Tuning a nanobody against a PqqD family protein

The target is the PqqD family protein of the HPr-rel-A system from Actinomycetes, possibly just one domain of it.

Target sequence: MTLRPRAQVTMTRADDGMVVLDERTGRYWQLNHSAAYMLERLVDGDTVDQVAEHVAASAGVDTADVRSDVDAFIGRLRHAGLIAE

Starting nanobody, numbered sequentially like the target: QVQLVESGGGSVQAGGSLRLSCAASGTFFSLSPVGWFRQAPGKEREGVAALRIFPRATYYADSVKGRFTVSLDNAKNTVYLQMNSLKPEDTALYYCAAGFLGGNIWDVPEEYDYWGQGTQVTVSA

This is the structural model for those sequences.
């Protein structure tokens, strides 16, 4: 299932990360480079497992550990109201 | 999984200085957004300082402004809290906190996803 930003959420990539703006509320968040990568891949249709595998391979670490971080990230996005249900 | 380990705590006399370090380990984690919190016995955990990297911003509790400085060394994946002119009321367990998202509300613990175990700072009169 493709992760979908909520309507009127704008994502703007910057040098060291990303700014996410909720245009309805005027609230914004700063995402670090790792979070920006994860968000972009998930929006493009990568699965959580695919993102975790790519990051784990790049970093030379266990995929299960990265999977936990990706799951936490999605939870945080949902709690902040940035993604559609 | 991201892990945060604080170090640099200890005992110091009033007017002294300490430098706390928070080292992150994990596969892809960068220490931004990052914050420092503290908790004295019988009190609620409170925000001390925080750092954002784009646009770059630093935040401080009024009680520590001018005395504490937060900084980040990306090469070492480590954040520092330089604490100068320490006072007995600075005595607390100091926590490093980090997350994937950081808003302009910097001093709310619920906005951070990962926490260290804390390092004790004790300031004697």
């Amino acid at each position: 299932m493709t992760l979908r930003p909520r309507a009127q959420v704008t994502m703007t990539r910057a040098d060291d990360g990303m700014v996410v703006l909720d245009e309805r509320t005027g609230r914004y968040w700063q995402l670090n480079h790792s979070a920006a990568y994860m968000l972009e891949r998930l929006v493009d249709g990568d699965t959580v497992d695919q993102v975790a595998e790519h990051v784990a391979a790049s970093a030379g670490v266990d995929t299960a550990d990265v999977r936990s971080d990706v799951d936490a990230f999605i939870g945080r996005l949902r709690h902040a109201g940035l993604i559609a249900e | 999984q991201v892990q945060l380990v604080e170090s640099g705590g200890g005992s110091v006399q009033a007017g002294g200085s300490l430098r706390l370090s928070c080292a992150a380990s994990g596969t892809f984690f960068s220490l931004s957004p990052v914050g420092w919190f503290r908790q004295a016995p019988g009190k609620e955990r409170e925000g001390v300082a925080a750092l954002r990297i784009f646009p770059r911003a630093t935040y401080y509790a009024d009680s520590v402004k001018g005395r504490f400085t937060v900084s980040l060394d990306n090469a070492k994946n480590t954040v520092y809290l330089q604490m100068n002119s320490l006072k007995p009321e600075d005595t607390a367990l100091y926590y490093c906190a980090a997350g994937f998202l950081g808003g302009n509300i910097w001093d709310v613990p619920e906005e951070y996803d990962y926490w260290g175990q804390g390092t004790q700072v004790t300031v004697s009169a």

All structures and binding changes here come from a model's predictions, and none was measured.

The first step tried S32A+G99D+L101E, in the binder's CDR1 and CDR3 loops. The starting design had no reliable pose, so the old residues had no known partners. I'd call this a predicted loser for binding. The variant found no reliable pose either, leaving no contacts to explain the result, and the start remained the reference, the design to beat.

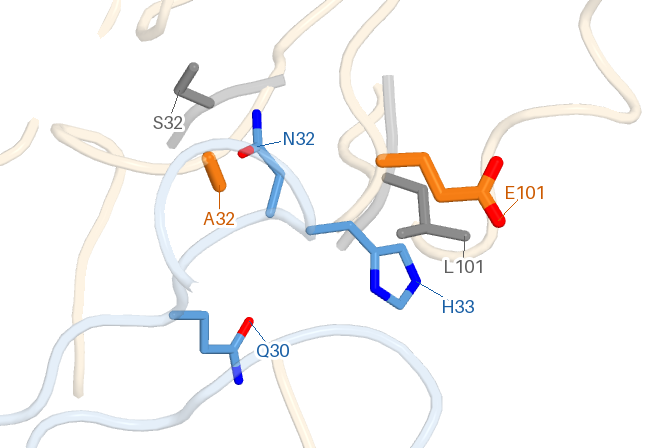
L101E and S32A near target Q30, N32 and H33, with the old binder overlaid on the new pose (old side chains gray, new ones orange, target residues blue). The close-ups each come from a single predicted structure, whose polar contacts are dashed; the text counts only contacts that most of the models share.

Step two made F100W+G102S+N104R in CDR3, again with no dependable contacts to start from. The swaps left the binder's predicted hold tighter, and this became the reference. W100 settled against target A35, M38, D69 and F73, and its backbone hydrogen-bonded to that of target N32. S102 bonded to target Q30, including backbone to backbone, while R104 found no steady partner. A large ring among the helices and backbone pairing along a strand plausibly anchored the loop together.

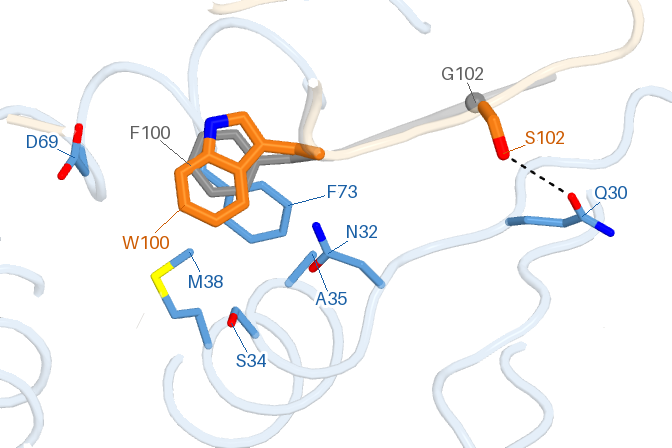
F100W and G102S with target Q30, N32, A35, M38, D69 and F73.

Next came I53R+E111D. Binder I53, in CDR2, lay against target D16, and E111, in CDR3, formed a salt bridge with target R76. The modelled interaction gained a great deal of strength, and both swaps were kept. R53 now rested on target N32, and the shorter D111 preserved the bridge. Moving a greasy side chain away from an acid may have helped, though the contacts hardly explain so large a gain.

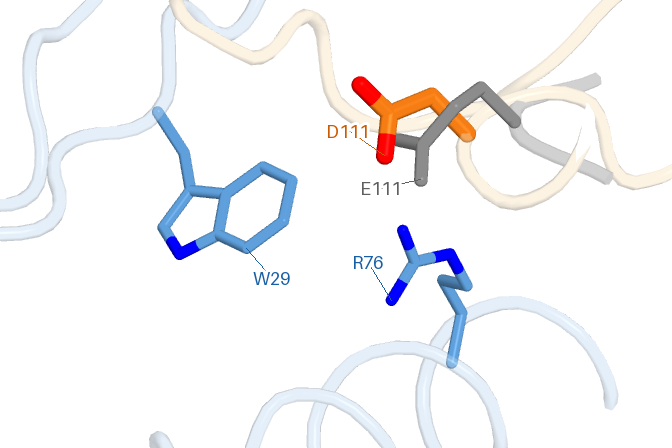
E111D with target W29 and R76.

Step four enlarged two binder rings with F28W+F54Y. F28, in CDR1, touched target V61, D65 and V66, with a backbone hydrogen bond to D69. F54, in CDR2, covered target A14, D16 through V19, L31 and N32. The pair appeared detrimental to predicted binding. W28 shifted to target S34, M38, V55 and D69, while Y54 kept only D16 and added a backbone bond to Q30. Tyrosine's hydroxyl may have fitted poorly where the plain ring had nestled.

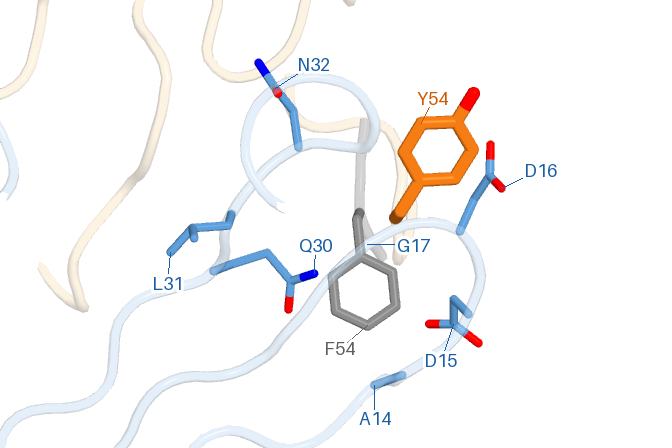
F54Y with target A14, D16, G17, Q30, L31 and N32.

Step five was R53L+L101Y+R104G. Binder R53 touched target N32, R104 leaned on target Y28, and L101 sat among target W29, L31, R76 and L77. The model suggested a far less potent binder. L53 and G104 had no steady contacts. Y101 hydrogen-bonded to target R76 but lost L77, and D111's salt bridge to R76 disappeared. New polar bonds apparently could not repay the lost packing and charge pairing.

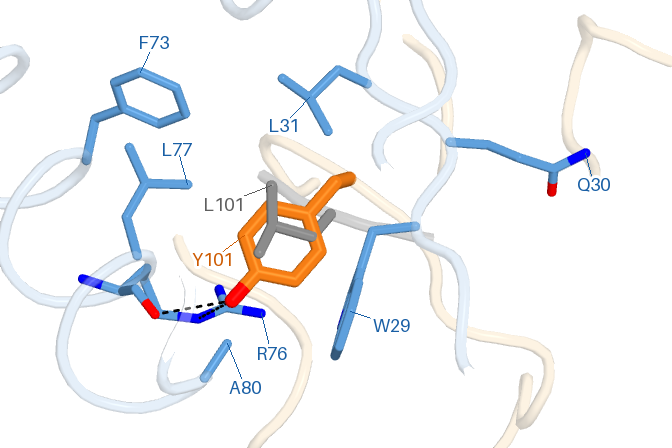
L101Y with target W29, L31, R76 and L77.

Step six combined S30I+F54Y. The backbone of binder S30, in CDR1, bonded to target N32 and S34, and F54 covered its broad patch around target M18. The predicted complex weakened sharply. I30 kept only the N32 bond, and Y54 touched only D16. Tyrosine had now shed most of that patch twice, making it a likely culprit.

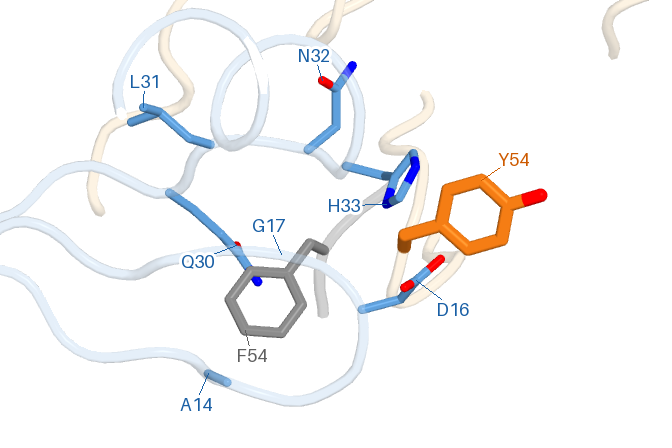
F54Y with target A14, D16, G17, L31 and N32.

In step seven, R52T+S102Y changed two binder residues that met target Q30: R52, in CDR2, through a hydrogen bond, and S102 through backbone pairing. I'd call it a heavy loser in the prediction. Y102 kept the pairing and lay against Q30, but T52 lost steady contact. Threonine was probably too short to reach, although the bulk of tyrosine may also have cost something.

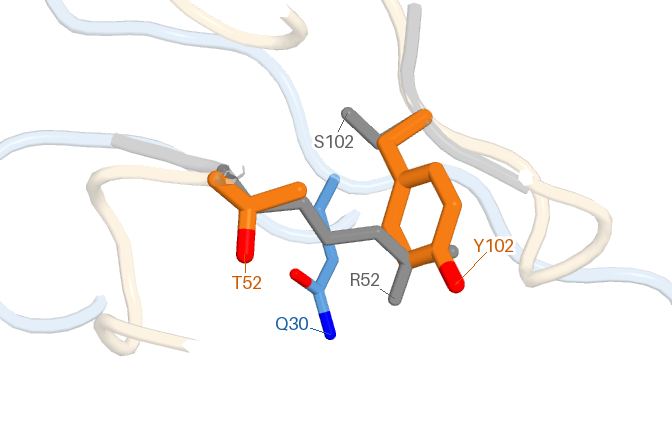
S102Y and R52T with target Q30.

Step eight tried T27N+G103S+Y114N. Binder T27, in CDR1, hydrogen-bonded to target D69. In CDR3, G103 grazed target Y28, W29 and Q30, and Y114 brushed target A72. The computed hold became far looser, and no reliable pose remained. Glycine may have allowed a bend that CDR3 needed, but any of the three swaps could have been responsible.

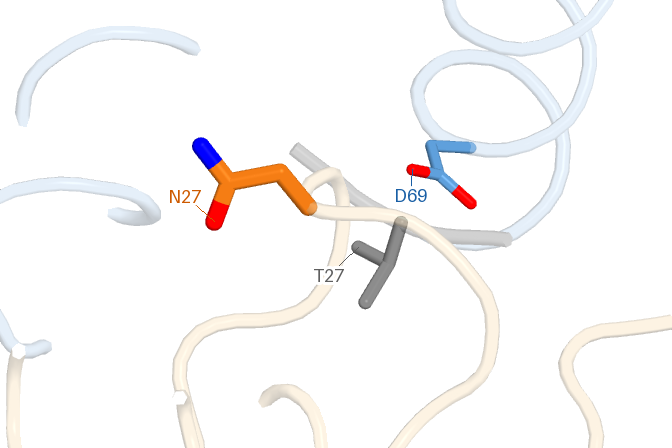
T27N near target D69, with the variant overlaid on the earlier pose.

Step nine was F28W+S102K. Binder F28 lay on target V61, D65 and V66, and S102 paired with the backbone of target Q30. The predicted interaction lost much of its strength, and the model could no longer place the binder with confidence. Since W28 had kept a pose in step four, suspicion fell on the long, charged lysine beside the target's strand.

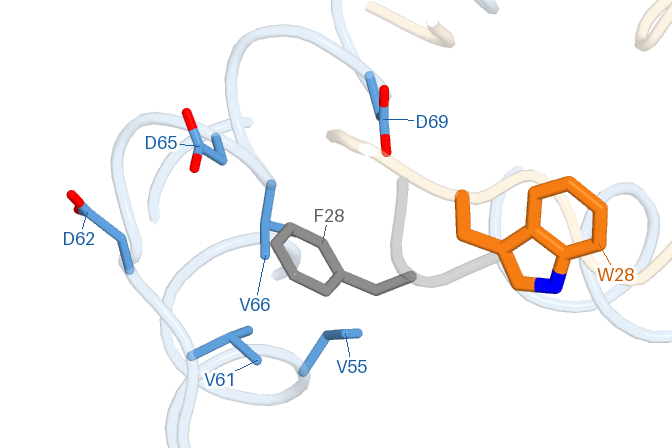
F28W near target V55, V61, D65, V66 and D69, overlaid on the earlier pose.

Step ten put aliphatic side chains into CDR1 with F28L+S30I, replacing the ring on target V61, D65 and V66 and the serine bonded to target N32 and S34. This appeared very detrimental to modelled binding. L28 touched only target A59, and I30 again lost the S34 bond. Leucine seemed to miss the valines, and isoleucine may have been awkward at a polar spot.

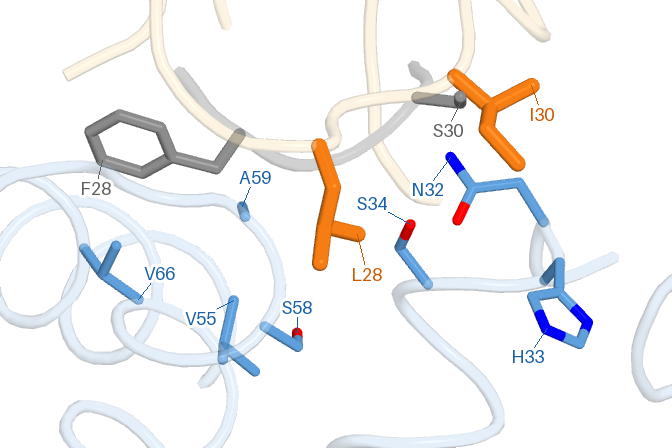
F28L and S30I with target N32, S34, V55, A59 and V66.

Step eleven tried F28I+R52K, changing that same binder ring and the arginine bonded to target Q30. The prediction pointed to a more potent binder, which became the reference. I28 packed against target V55 and V61, and K52 kept the Q30 bond. A compact, branched side chain may have suited the valines, while lysine was still long enough to reach. Neither swap was tested alone.

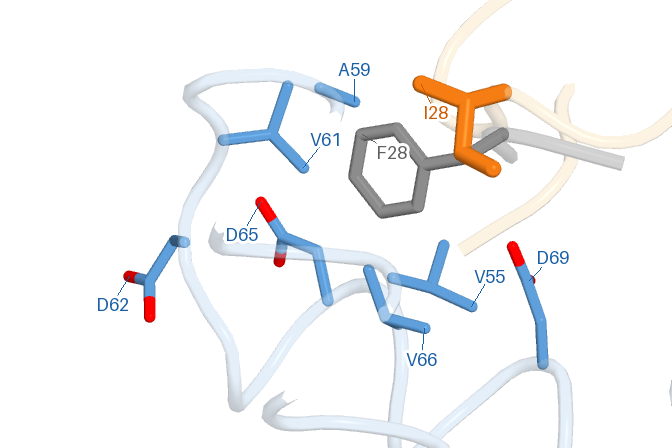
F28I with target V55, V61, D65, V66 and D69.

Step twelve made S102I+G103K+D111G in CDR3. Binder S102 paired with target Q30, G103 skimmed the same strand, and D111 touched target W29 while bridging to R76. The computed complex weakened greatly and had no trustworthy pose. Removing the acid while crowding the strand plausibly undid two anchors at once.

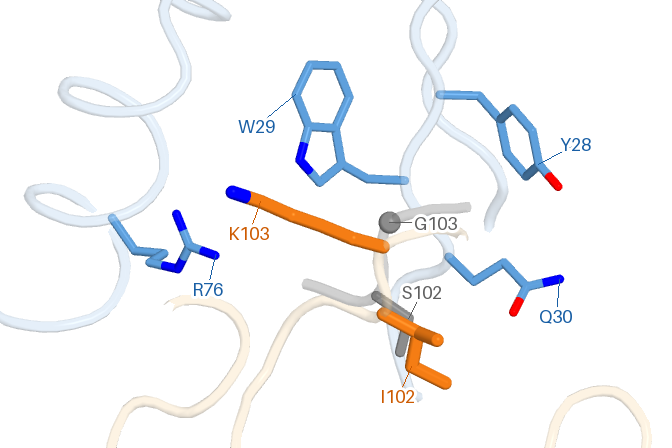
S102I and G103K near target Y28, W29, Q30 and R76.

Step thirteen was F54S+I105N. Binder F54 covered target A14, D16, G17, M18, L31 and N32, whereas I105, in CDR3, had no steady partner. I'd call this a big predicted loser. S54 hydrogen-bonded to target D16 and touched N32, N105 stayed free, and binder P55 and S102 stopped packing against target Q30. Serine was probably too small to fill the ring's place.

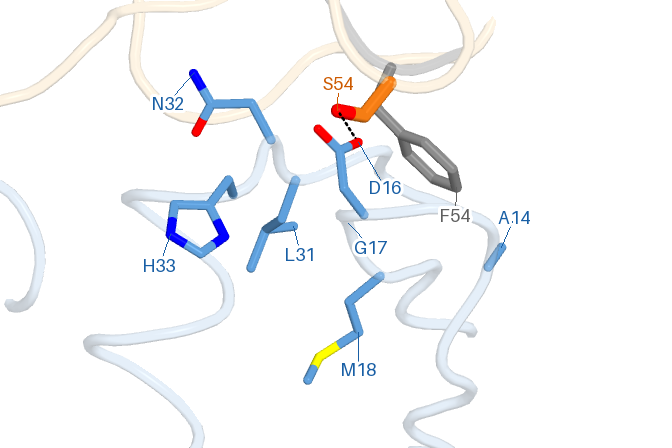
F54S with target A14, D16, G17, M18, L31 and N32.

Step fourteen paired S30R+I105N, changing the binder serine bonded to target N32 and S34 along with the uninvolved isoleucine. The predicted hold stayed about as it was, and the reference stood. R30 kept only the N32 bond, and N105 again had no steady contact. This pointed to F54S as the previous step's problem. It also suggested that the S34 bond was dispensable, so its loss alone would not explain the results with I30.

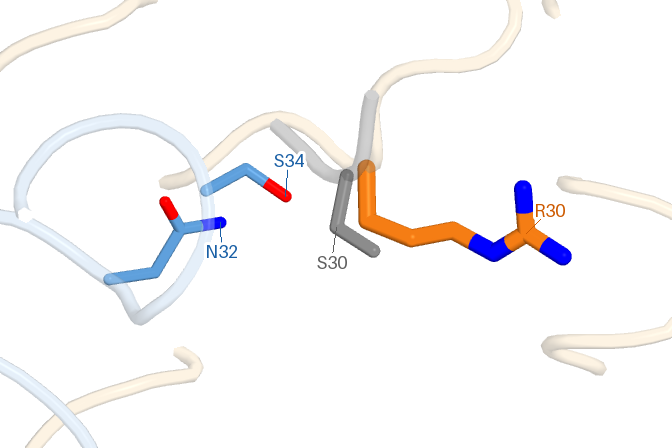
S30R with target N32 and S34.

Step fifteen tried K52R+P55A in CDR2, where binder K52 bonded to target Q30 and P55 rested against it. The modelled interaction lost a lot of strength. R52 only grazed Q30, and A55 lost steady contact. The binder's N-terminus gained bonds to target D65, S68 and D69, but I28 left target V61 and F29 left target S34 and M38, suggesting a shifted pose. Arginine had served in earlier references, so losing the rigid proline was the likelier cause.

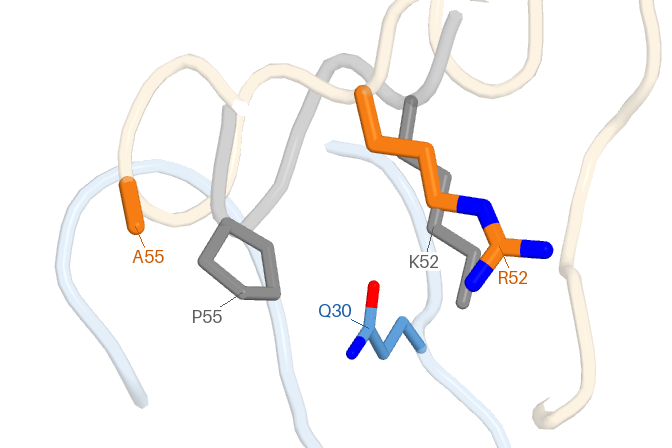
K52R and P55A with target Q30.

Step sixteen made G99A+W100V in CDR3. Binder G99 had no steady contact, and W100 lay against target M38, D69, F73 and R76. The swaps appeared severely detrimental to predicted binding, and no reliable pose survived. Valine probably could not fill the tryptophan's space, though alanine may also have constrained the loop.

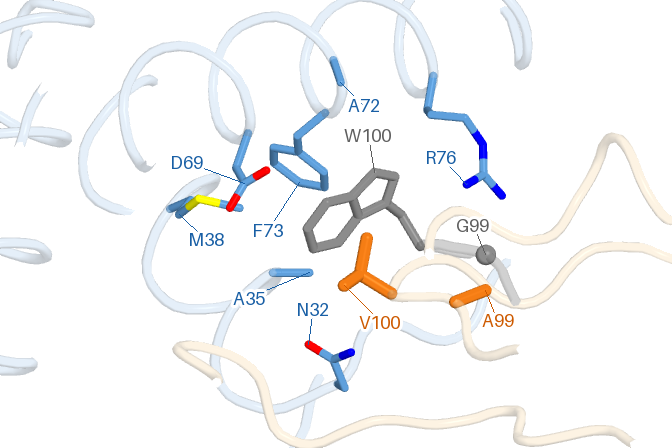
W100V and G99A near target M38, D69, F73 and R76.

The best design came from step eleven and carried F28I+R52K+I53R+F100W+G102S+N104R+E111D. It had a confidently modelled interface and far better predicted binding than the start.

Final sequence: QVQLVESGGGSVQAGGSLRLSCAASGTIFSLSPVGWFRQAPGKEREGVAALKRFPRATYYADSVKGRFTVSLDNAKNTVYLQMNSLKPEDTALYYCAAGWLSGRIWDVPEDYDYWGQGTQVTVSA

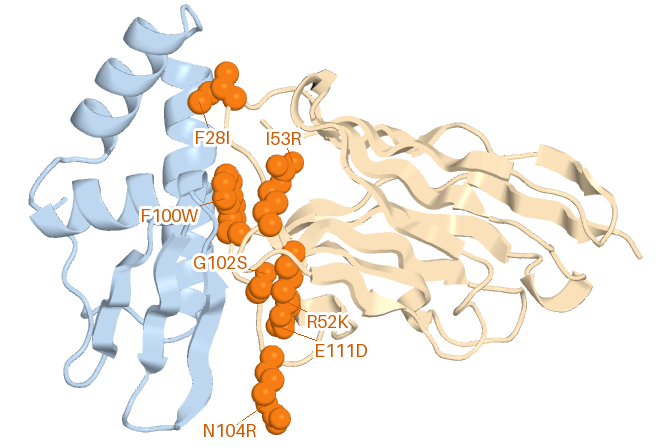
The final complex, with the target pale blue, the binder pale orange and the side chains changed from the start as orange spheres.

The predictions favor a binder that covers this target's hydrophobic patches with well-fitted side chains: tryptophan at 100 against target M38 and F73, leucine at 101 against W29, L31 and L77, and phenylalanine at 54 against A14, M18 and L31. In CDR1, they favor isoleucine at 28 on target V55 and V61, beside F29 on M38 and V66.

The favored polar contacts gather around target Q30, met by a long hydrogen-bond donor at 52, proline at 55 and a small serine pairing backbones at 102. Target R76 is matched by the binder's acids at 111 and 113, target D69 by T27, and target N32 by R53 and the backbone at 30.

Because swaps came in groups, the cautions are inferences. The predictions argue against tyrosine or serine at binder position 54, shrinking 100, bulking up 102 or 103, and isoleucine at 30. Above all, they disfavor giving up broad packing for an extra hydrogen bond.